User: The target is Archease from Chloroflexia bacterium, and the binder is a minibinder.

Target sequence: MMIENHDPPASGFAISSWNPDGVATLDASGLDPRSALEAALRGTLALALGSAPVHAEADRASPIRGEGEDLAALFADMVDELLDQIAEFGHGLHDLTVDGVLRREGGGYIAWGYATGTLAPAAATAIPRIDAVPVVNEDGQHVTIQVTFRRS

Starting binder sequence: SIIEELVELVESLEKSEEAREFLREKFGENKEALEEVAEELPSNPSEVRKEIVRIKPAKEVVEKLDIPEELKEILMNFIDALIEILEALL

Here is the predicted structure of the unmutated complex.
Amino acid sequence: MMIENHDPPASGFAISSWNPDGVATLDASGLDPRSALEAALRGTLALALGSAPVHAEADRASPIRGEGEDLAALFADMVDELLDQIAEFGHGLHDLTVDGVLRREGGGYIAWGYATGTLAPAAATAIPRIDAVPVVNEDGQHVTIQVTFRRS
Amino acid sequence: SIIEELVELVESLEKSEEAREFLREKFGENKEALEEVAEELPSNPSEVRKEIVRIKPAKEVVEKLDIPEELKEILMNFIDALIEILEALL
């Protein structure tokens, strides 16, 4: 376990270390879809960087958005965007925020937010990918997202 | 904050006739909404750039809303004007 919240938080994440097969897990939660999604994406960022997200002065910000038929698909779509940005720009992202999550009247979700970082050169990192369909549970005012990642 | 108010409006437009009427009345041919936002503008360039990054995706969300095209145009024009004001602060 590399990073974990110890308090019973309104939102938070816990990630495992990478096992010998290159697999890690993420457990995230929040009191609504926005905060749970944000926690899950911050946990994904932590796995990609090998360190916890940090609120720090940022030299840049970039939009992160996604959509999906359900929260699991929405999360997967936003992970693809986040990891593409990490791979494509080669800069030090260090935190992110989800600004909004819209549940469409006709079904489906749209979410948007932004990631922050510095212009400092980033070392190459192994880029994780989602290994299985994320498991999302909604129970009253509590949302959980469980994800298995694999690195190549 | 500007983004929080925008998000609340966007999240309500498909499901609330009251929200749609609010948009029509407050943002239509009236500059009142822009004047109110001008009172909330960030003071340093780093925060201005961050606000622009946060606001731009809202246009794409508005285009996807299941609401009358008239309302989409009103809100997208407001967002464009807001971005222009923010960019002028840089």

All structures, and all judgments of whether a substitution strengthens, weakens or maintains binding, are computed rather than measured.

What does E14R do to the binder?

Expert: E14R is predicted to be severely damaging. In the parent, loop residue E14 forms a salt bridge with target R104 and a hydrogen bond to the backbone of target E105. The variant cannot be placed reliably on the target, plausibly because arginine turns attraction to R104 into repulsion. E14 stays.

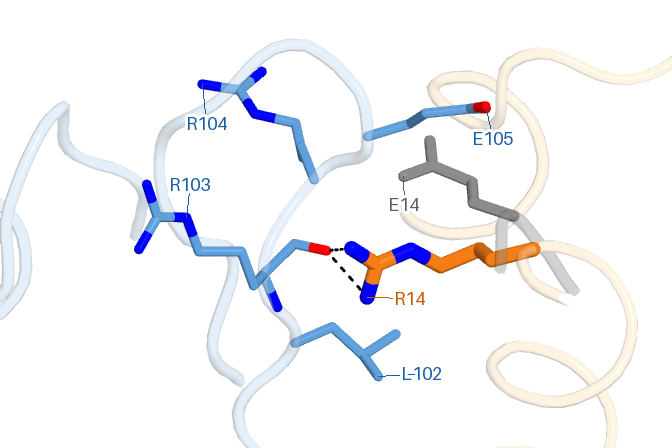
E14R beside target L102, R103, R104 and E105, with the old side chain gray, the new one orange and target residues blue. Here and below, any dashes link polar atoms that lie close in one sampled model; the text goes by what most predictions agree on, which may be fewer bonds.

User: What about R54T, in helix 4?

Expert: This variant is expected to be a much weaker binder. The parent's R54 pairs with the negative charge of target D99 and rests against target Y114. Threonine is short and neutral, so it probably does neither job, and no dependable bound arrangement emerges. The parent is unchanged.

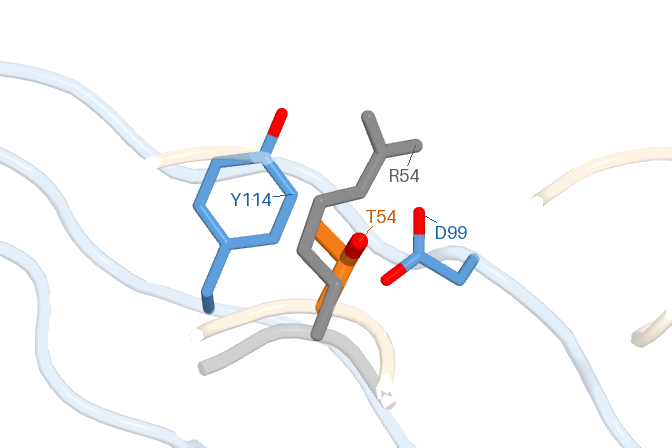
R54T with target D99 and Y114.

User: And K50S, a turn earlier in that helix?

Expert: K50S is predicted to be damaging and is dropped. Lysine lies against target Y114, whereas serine only grazes it. The hydrocarbon stretch of lysine likely supplies the reach needed to meet the ring.

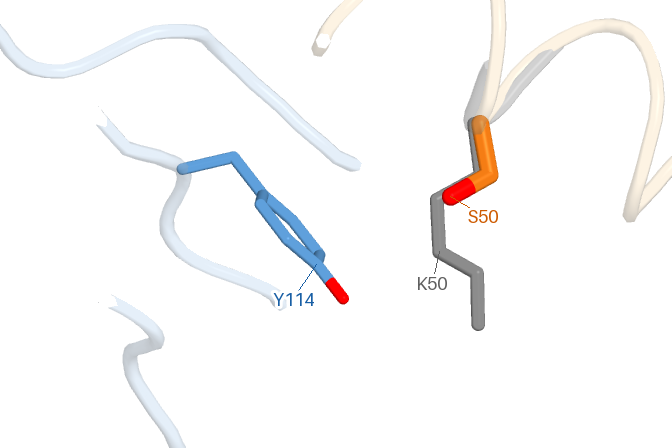
K50S with target Y114.

User: How does R54M fare?

Expert: A far weaker binder is expected, so R54 remains. Methionine could in principle lie against target Y114 as arginine does, but it cannot form the salt bridge with target D99, and the variant's placement is uncertain. Together with R54T, this suggests that the positive charge matters here.

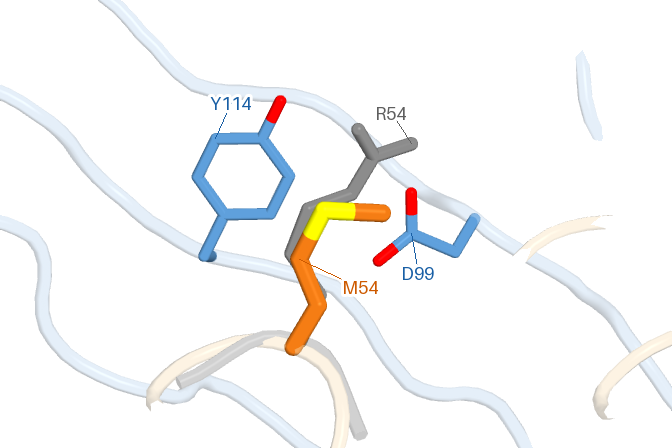
R54M near target D99 and Y114.

User: What happens with P57V?

Expert: P57V is predicted to be advantageous, and the variant becomes the parent. Proline at this helix 4 position touches target W112; valine keeps that contact and adds target P63. Elsewhere, binder V10, E14 and K50 gain packing against target W112, R104 and A61, respectively. Valine may fit this nonpolar patch better, and replacing proline may also allow a more regular helix.

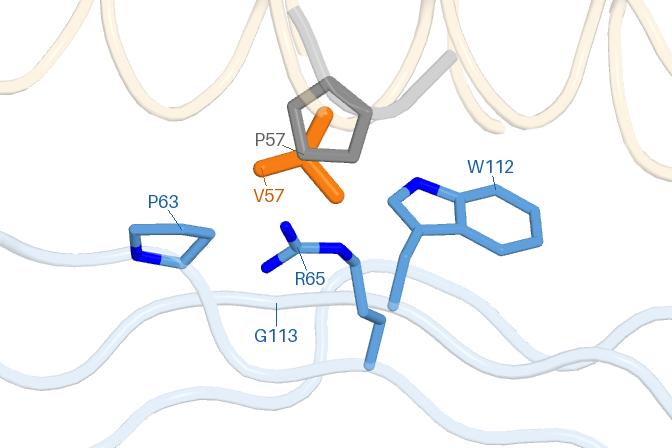
P57V among target P63, R65, W112 and G113.

User: What does V53A do on this parent?

Expert: It is predicted to be very damaging, and V53 is retained. From helix 4, valine covers target strand residues A61, S62 and P63, while alanine misses P63. Binder E11 also loses its hydrogen bond to target V101, and the packing just gained by binder E14 and K50 disappears. New contacts from binder R54 to target D99 and Y114 apparently cannot compensate.

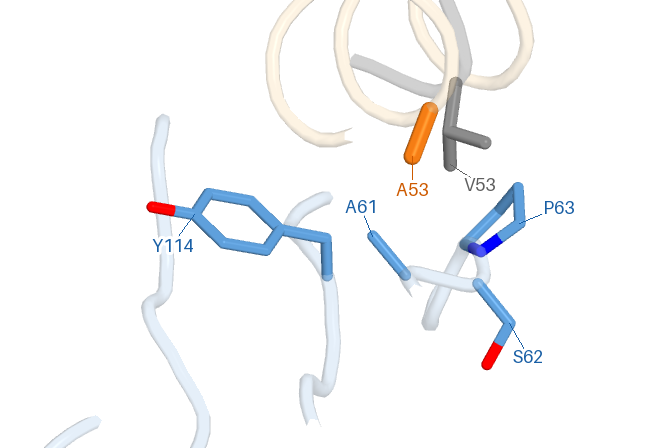
V53A with target A61, S62, P63 and Y114.

User: How about V7H, in helix 1?

Expert: V7H is predicted to be tolerated. Histidine sits against target D99 as valine does and adds a hydrogen bond to target W112. Binder E11 and K15 also settle against target V101 and R103, respectively. These additions bring no clear benefit, so the parent keeps valine.

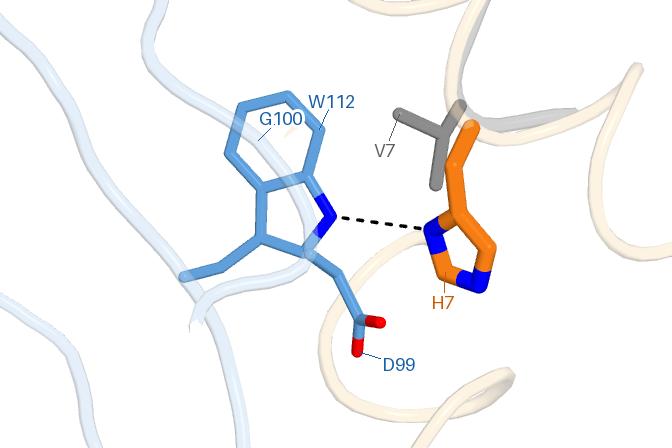
V7H beside target D99, G100 and W112.

User: What is the effect of K15S?

Expert: Binding is expected to stay about the same, and the parent stands. Both lysine and serine at this loop position merely brush target E105, so there seems to be little to lose.

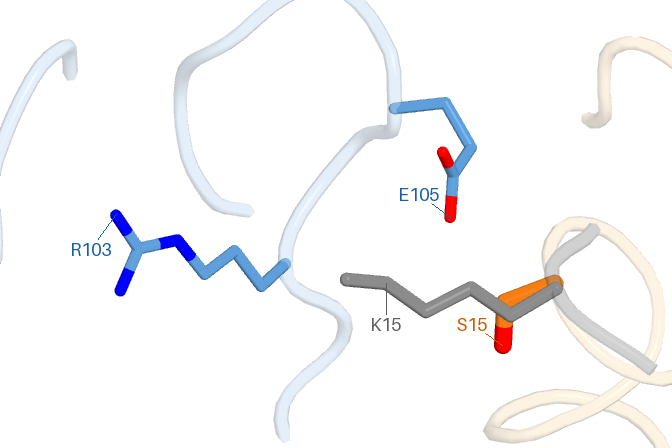
K15S near target R103 and E105.

User: And K15L?

Expert: K15L is predicted to be severely damaging and is discarded. Lysine makes only a glancing contact with target E105, yet with leucine the binder has no reliable position on the target. That small contact does not explain so large an effect.

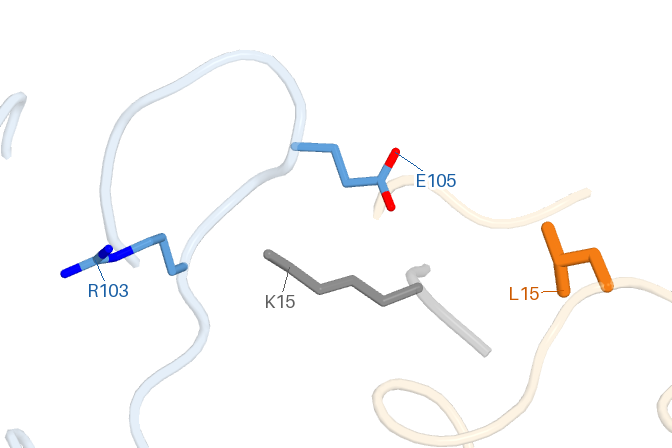
K15L, overlaid on the parent's pose, near target R103 and E105.

User: What comes of K64R, in helix 4?

Expert: The substitution is predicted to be tolerated, though it is not adopted. Arginine preserves the salt bridge with target E67, the packing against target I110 and the hydrogen bond from the binder's backbone to target R104. It also brings its positive charge near R104, with no evident net cost.

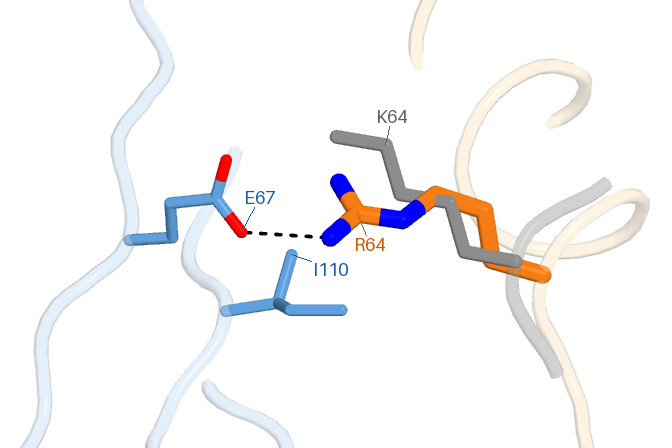
K64R with target E67 and I110.

User: How does A58M compare with the parent?

Expert: The variant is expected to be a stronger binder. Alanine on helix 4 scarcely reaches target W112, while methionine lies against it, and binder V57 gains a contact with target R65. A longer nonpolar side chain probably covers more of the tryptophan ring. The parent now carries P57V/A58M.

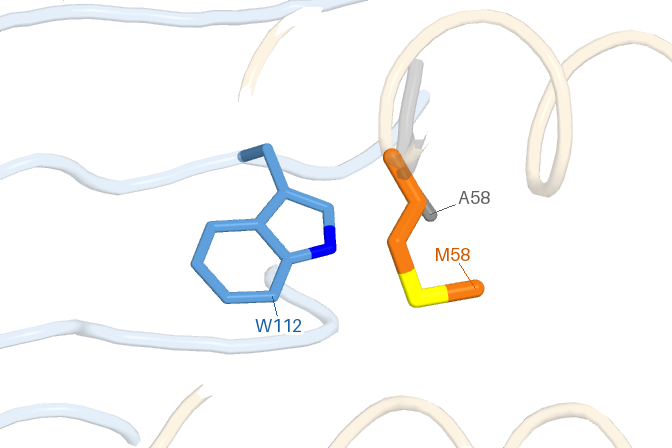
A58M beside target W112.

User: What does V53A do in this background?

Expert: A weaker binder is expected, though the drop is smaller than before. Alanine now retains valine's contacts with target A61, S62 and P63, and binder S46 and R49 gain hydrogen bonds to the backbone of target A58 and D59. However, binder V7, E14 and E60 lose packing against target W112, R104 and R65, respectively. The binder may shift to accommodate the smaller side chain, loosening other regions. V53 stays.

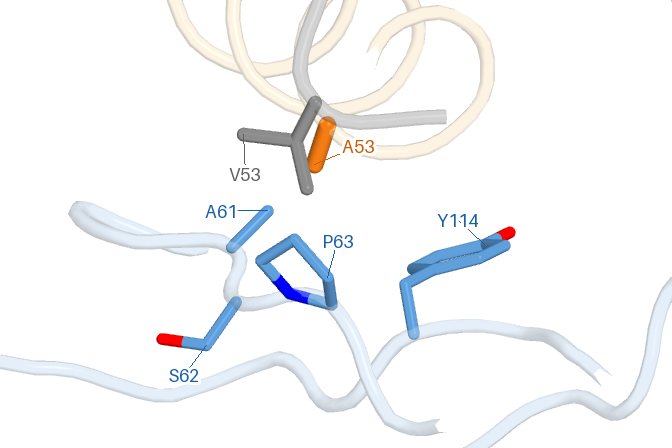
V53A in the P57V/A58M background, with target A61, S62, P63 and Y114.

User: And K15S on this parent?

Expert: Again it is predicted to be tolerated, without being carried forward. Here lysine and serine both rest against target E105, suggesting that this contact needs neither length nor positive charge.

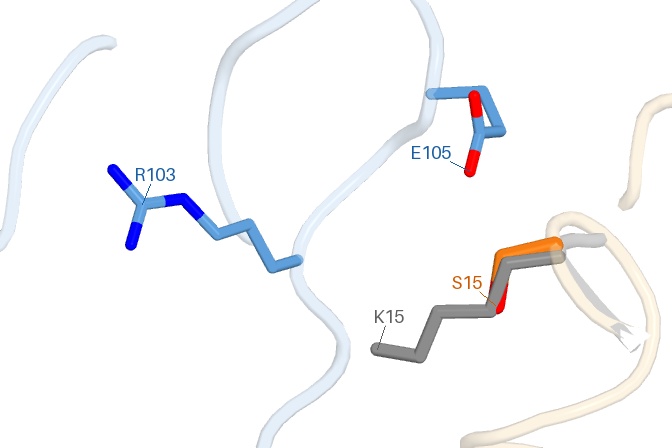
K15S in the P57V/A58M background, with target R103 and E105.

User: What about E11S, in helix 1?

Expert: E11S is predicted to be damaging, so glutamate is kept. E11 touches target V101 and hydrogen bonds to its backbone. Serine only skims target G100, V101, L102 and W112, and is presumably too short to make that bond. Binder E14 also loses its hydrogen bond to target E105, although binder K50 gains contact with target T116.

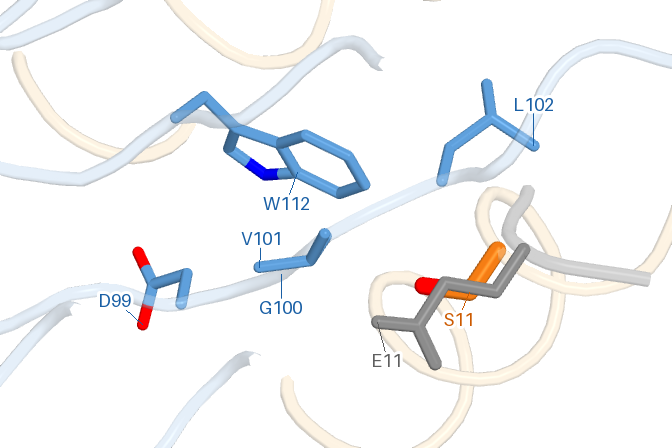
E11S among target D99, G100, V101, L102 and W112.

User: How does V7G turn out?

Expert: This variant is expected to be a weaker binder and is set aside. In the current parent, V7 contacts target D99 and W112, whereas glycine hardly meets W112. Binder E11 picks up contact with that tryptophan, but binder E14 loses packing against target R104. Since histidine is tolerated here, lost bulk is a likely cause, perhaps along with glycine's tendency to loosen helices.

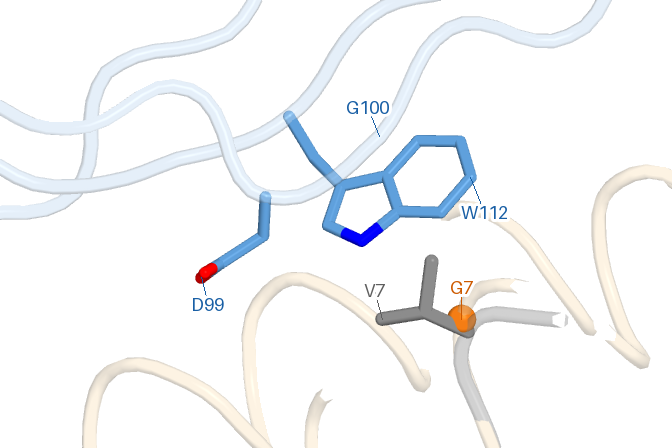
V7G beside target D99, G100 and W112.

User: What does E14K do?

Expert: It is predicted to be highly damaging, and E14 remains. Lysine loses the salt bridge with target R104 and the hydrogen bond to target E105, making only faint contact with target R103 and R104. Binder E11 loses its hydrogen bond to target V101, while binder V10 and V57 come away from target W112 and R65. As with E14R, the likely problem is a positive charge facing R104.

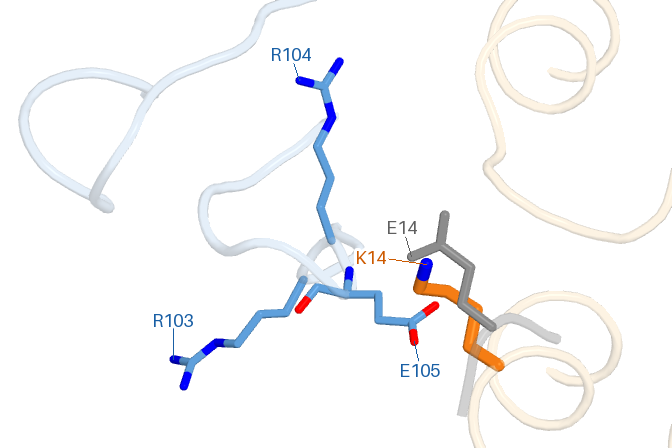
E14K with target R103, R104 and E105.

User: And L89K, in helix 5?

Expert: An equally strong binder is expected, and the parent is unchanged. Neither leucine nor lysine makes lasting contact with the target, which probably explains the indifference. Binder E14 loses packing against target R104 without apparent penalty.

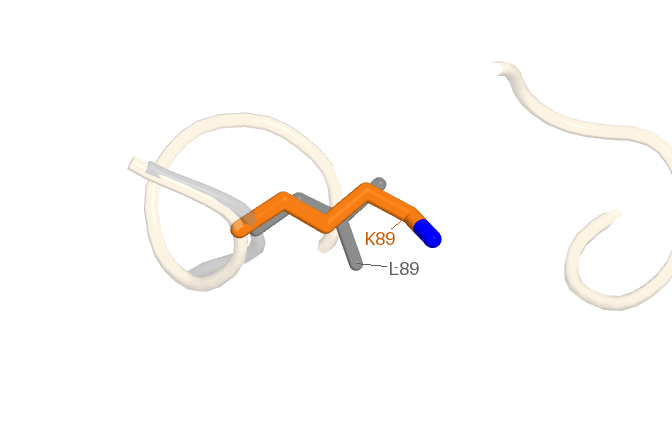
L89K, with no target residue close enough to be drawn.

User: What happens with M58L?

Expert: M58L is predicted to be tolerated. Leucine rests against target W112 just as methionine does, suggesting that nonpolar bulk matters more than the exact side chain. The parent keeps methionine.

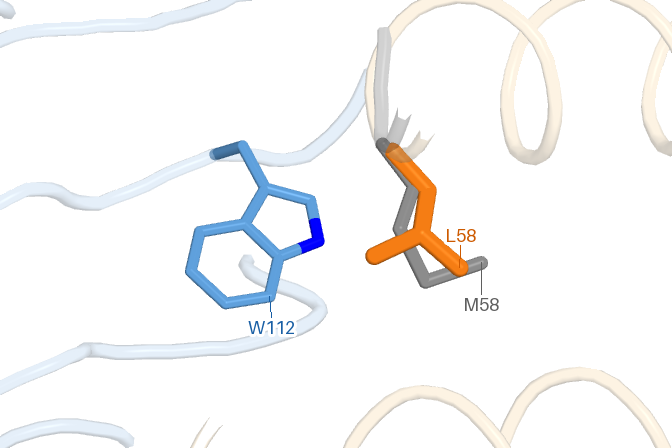
M58L beside target W112.

User: Which design is best overall, and what does this target want from a binder?

Expert: The best is P57V/A58M, which has a confidently modelled interface and is expected to be a much stronger binder than the starting design.

Its sequence: SIIEELVELVESLEKSEEAREFLREKFGENKEALEEVAEELPSNPSEVRKEIVRIKVMKEVVEKLDIPEELKEILMNFIDALIEILEALL

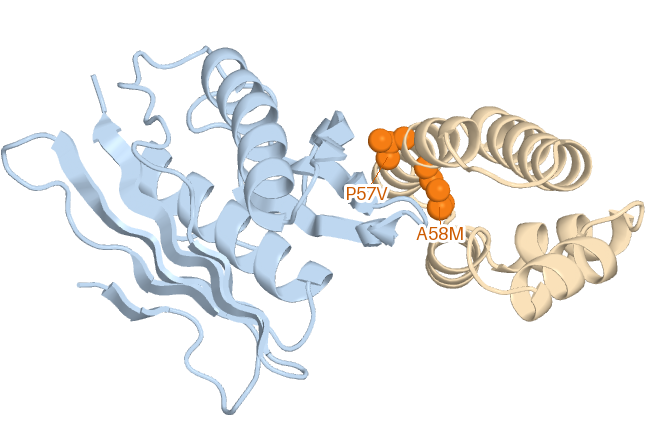
The whole final complex, with the target pale blue, the binder pale orange and the P57V/A58M side chains as orange spheres.

The predictions favor nonpolar coverage of the target's strands around W112 and P63. Binder V7, V10, V57, M58 and V61 gather around W112, while V53 covers target A61 through P63. Valine is preferred to proline at binder position 57, and position 58 suits methionine or leucine. Position 7 accepts valine or histidine, and the long side chain of K50 reaches target Y114.

Around that patch, they favor matched charges and backbone hydrogen bonds: binder E14 with target R104 and the E105 backbone, binder R54 with target D99, and binder E11 with the target V101 backbone. Lysine or arginine at binder position 64 can pair with target E67. Binder E60 pairs with target R65, although no variant tests it.

The predictions argue against a positive charge at binder position 14, neutral replacements for R54, and small side chains at positions 7, 11, 50 and 53. Position 15 accepts lysine or serine, but leucine is best avoided there.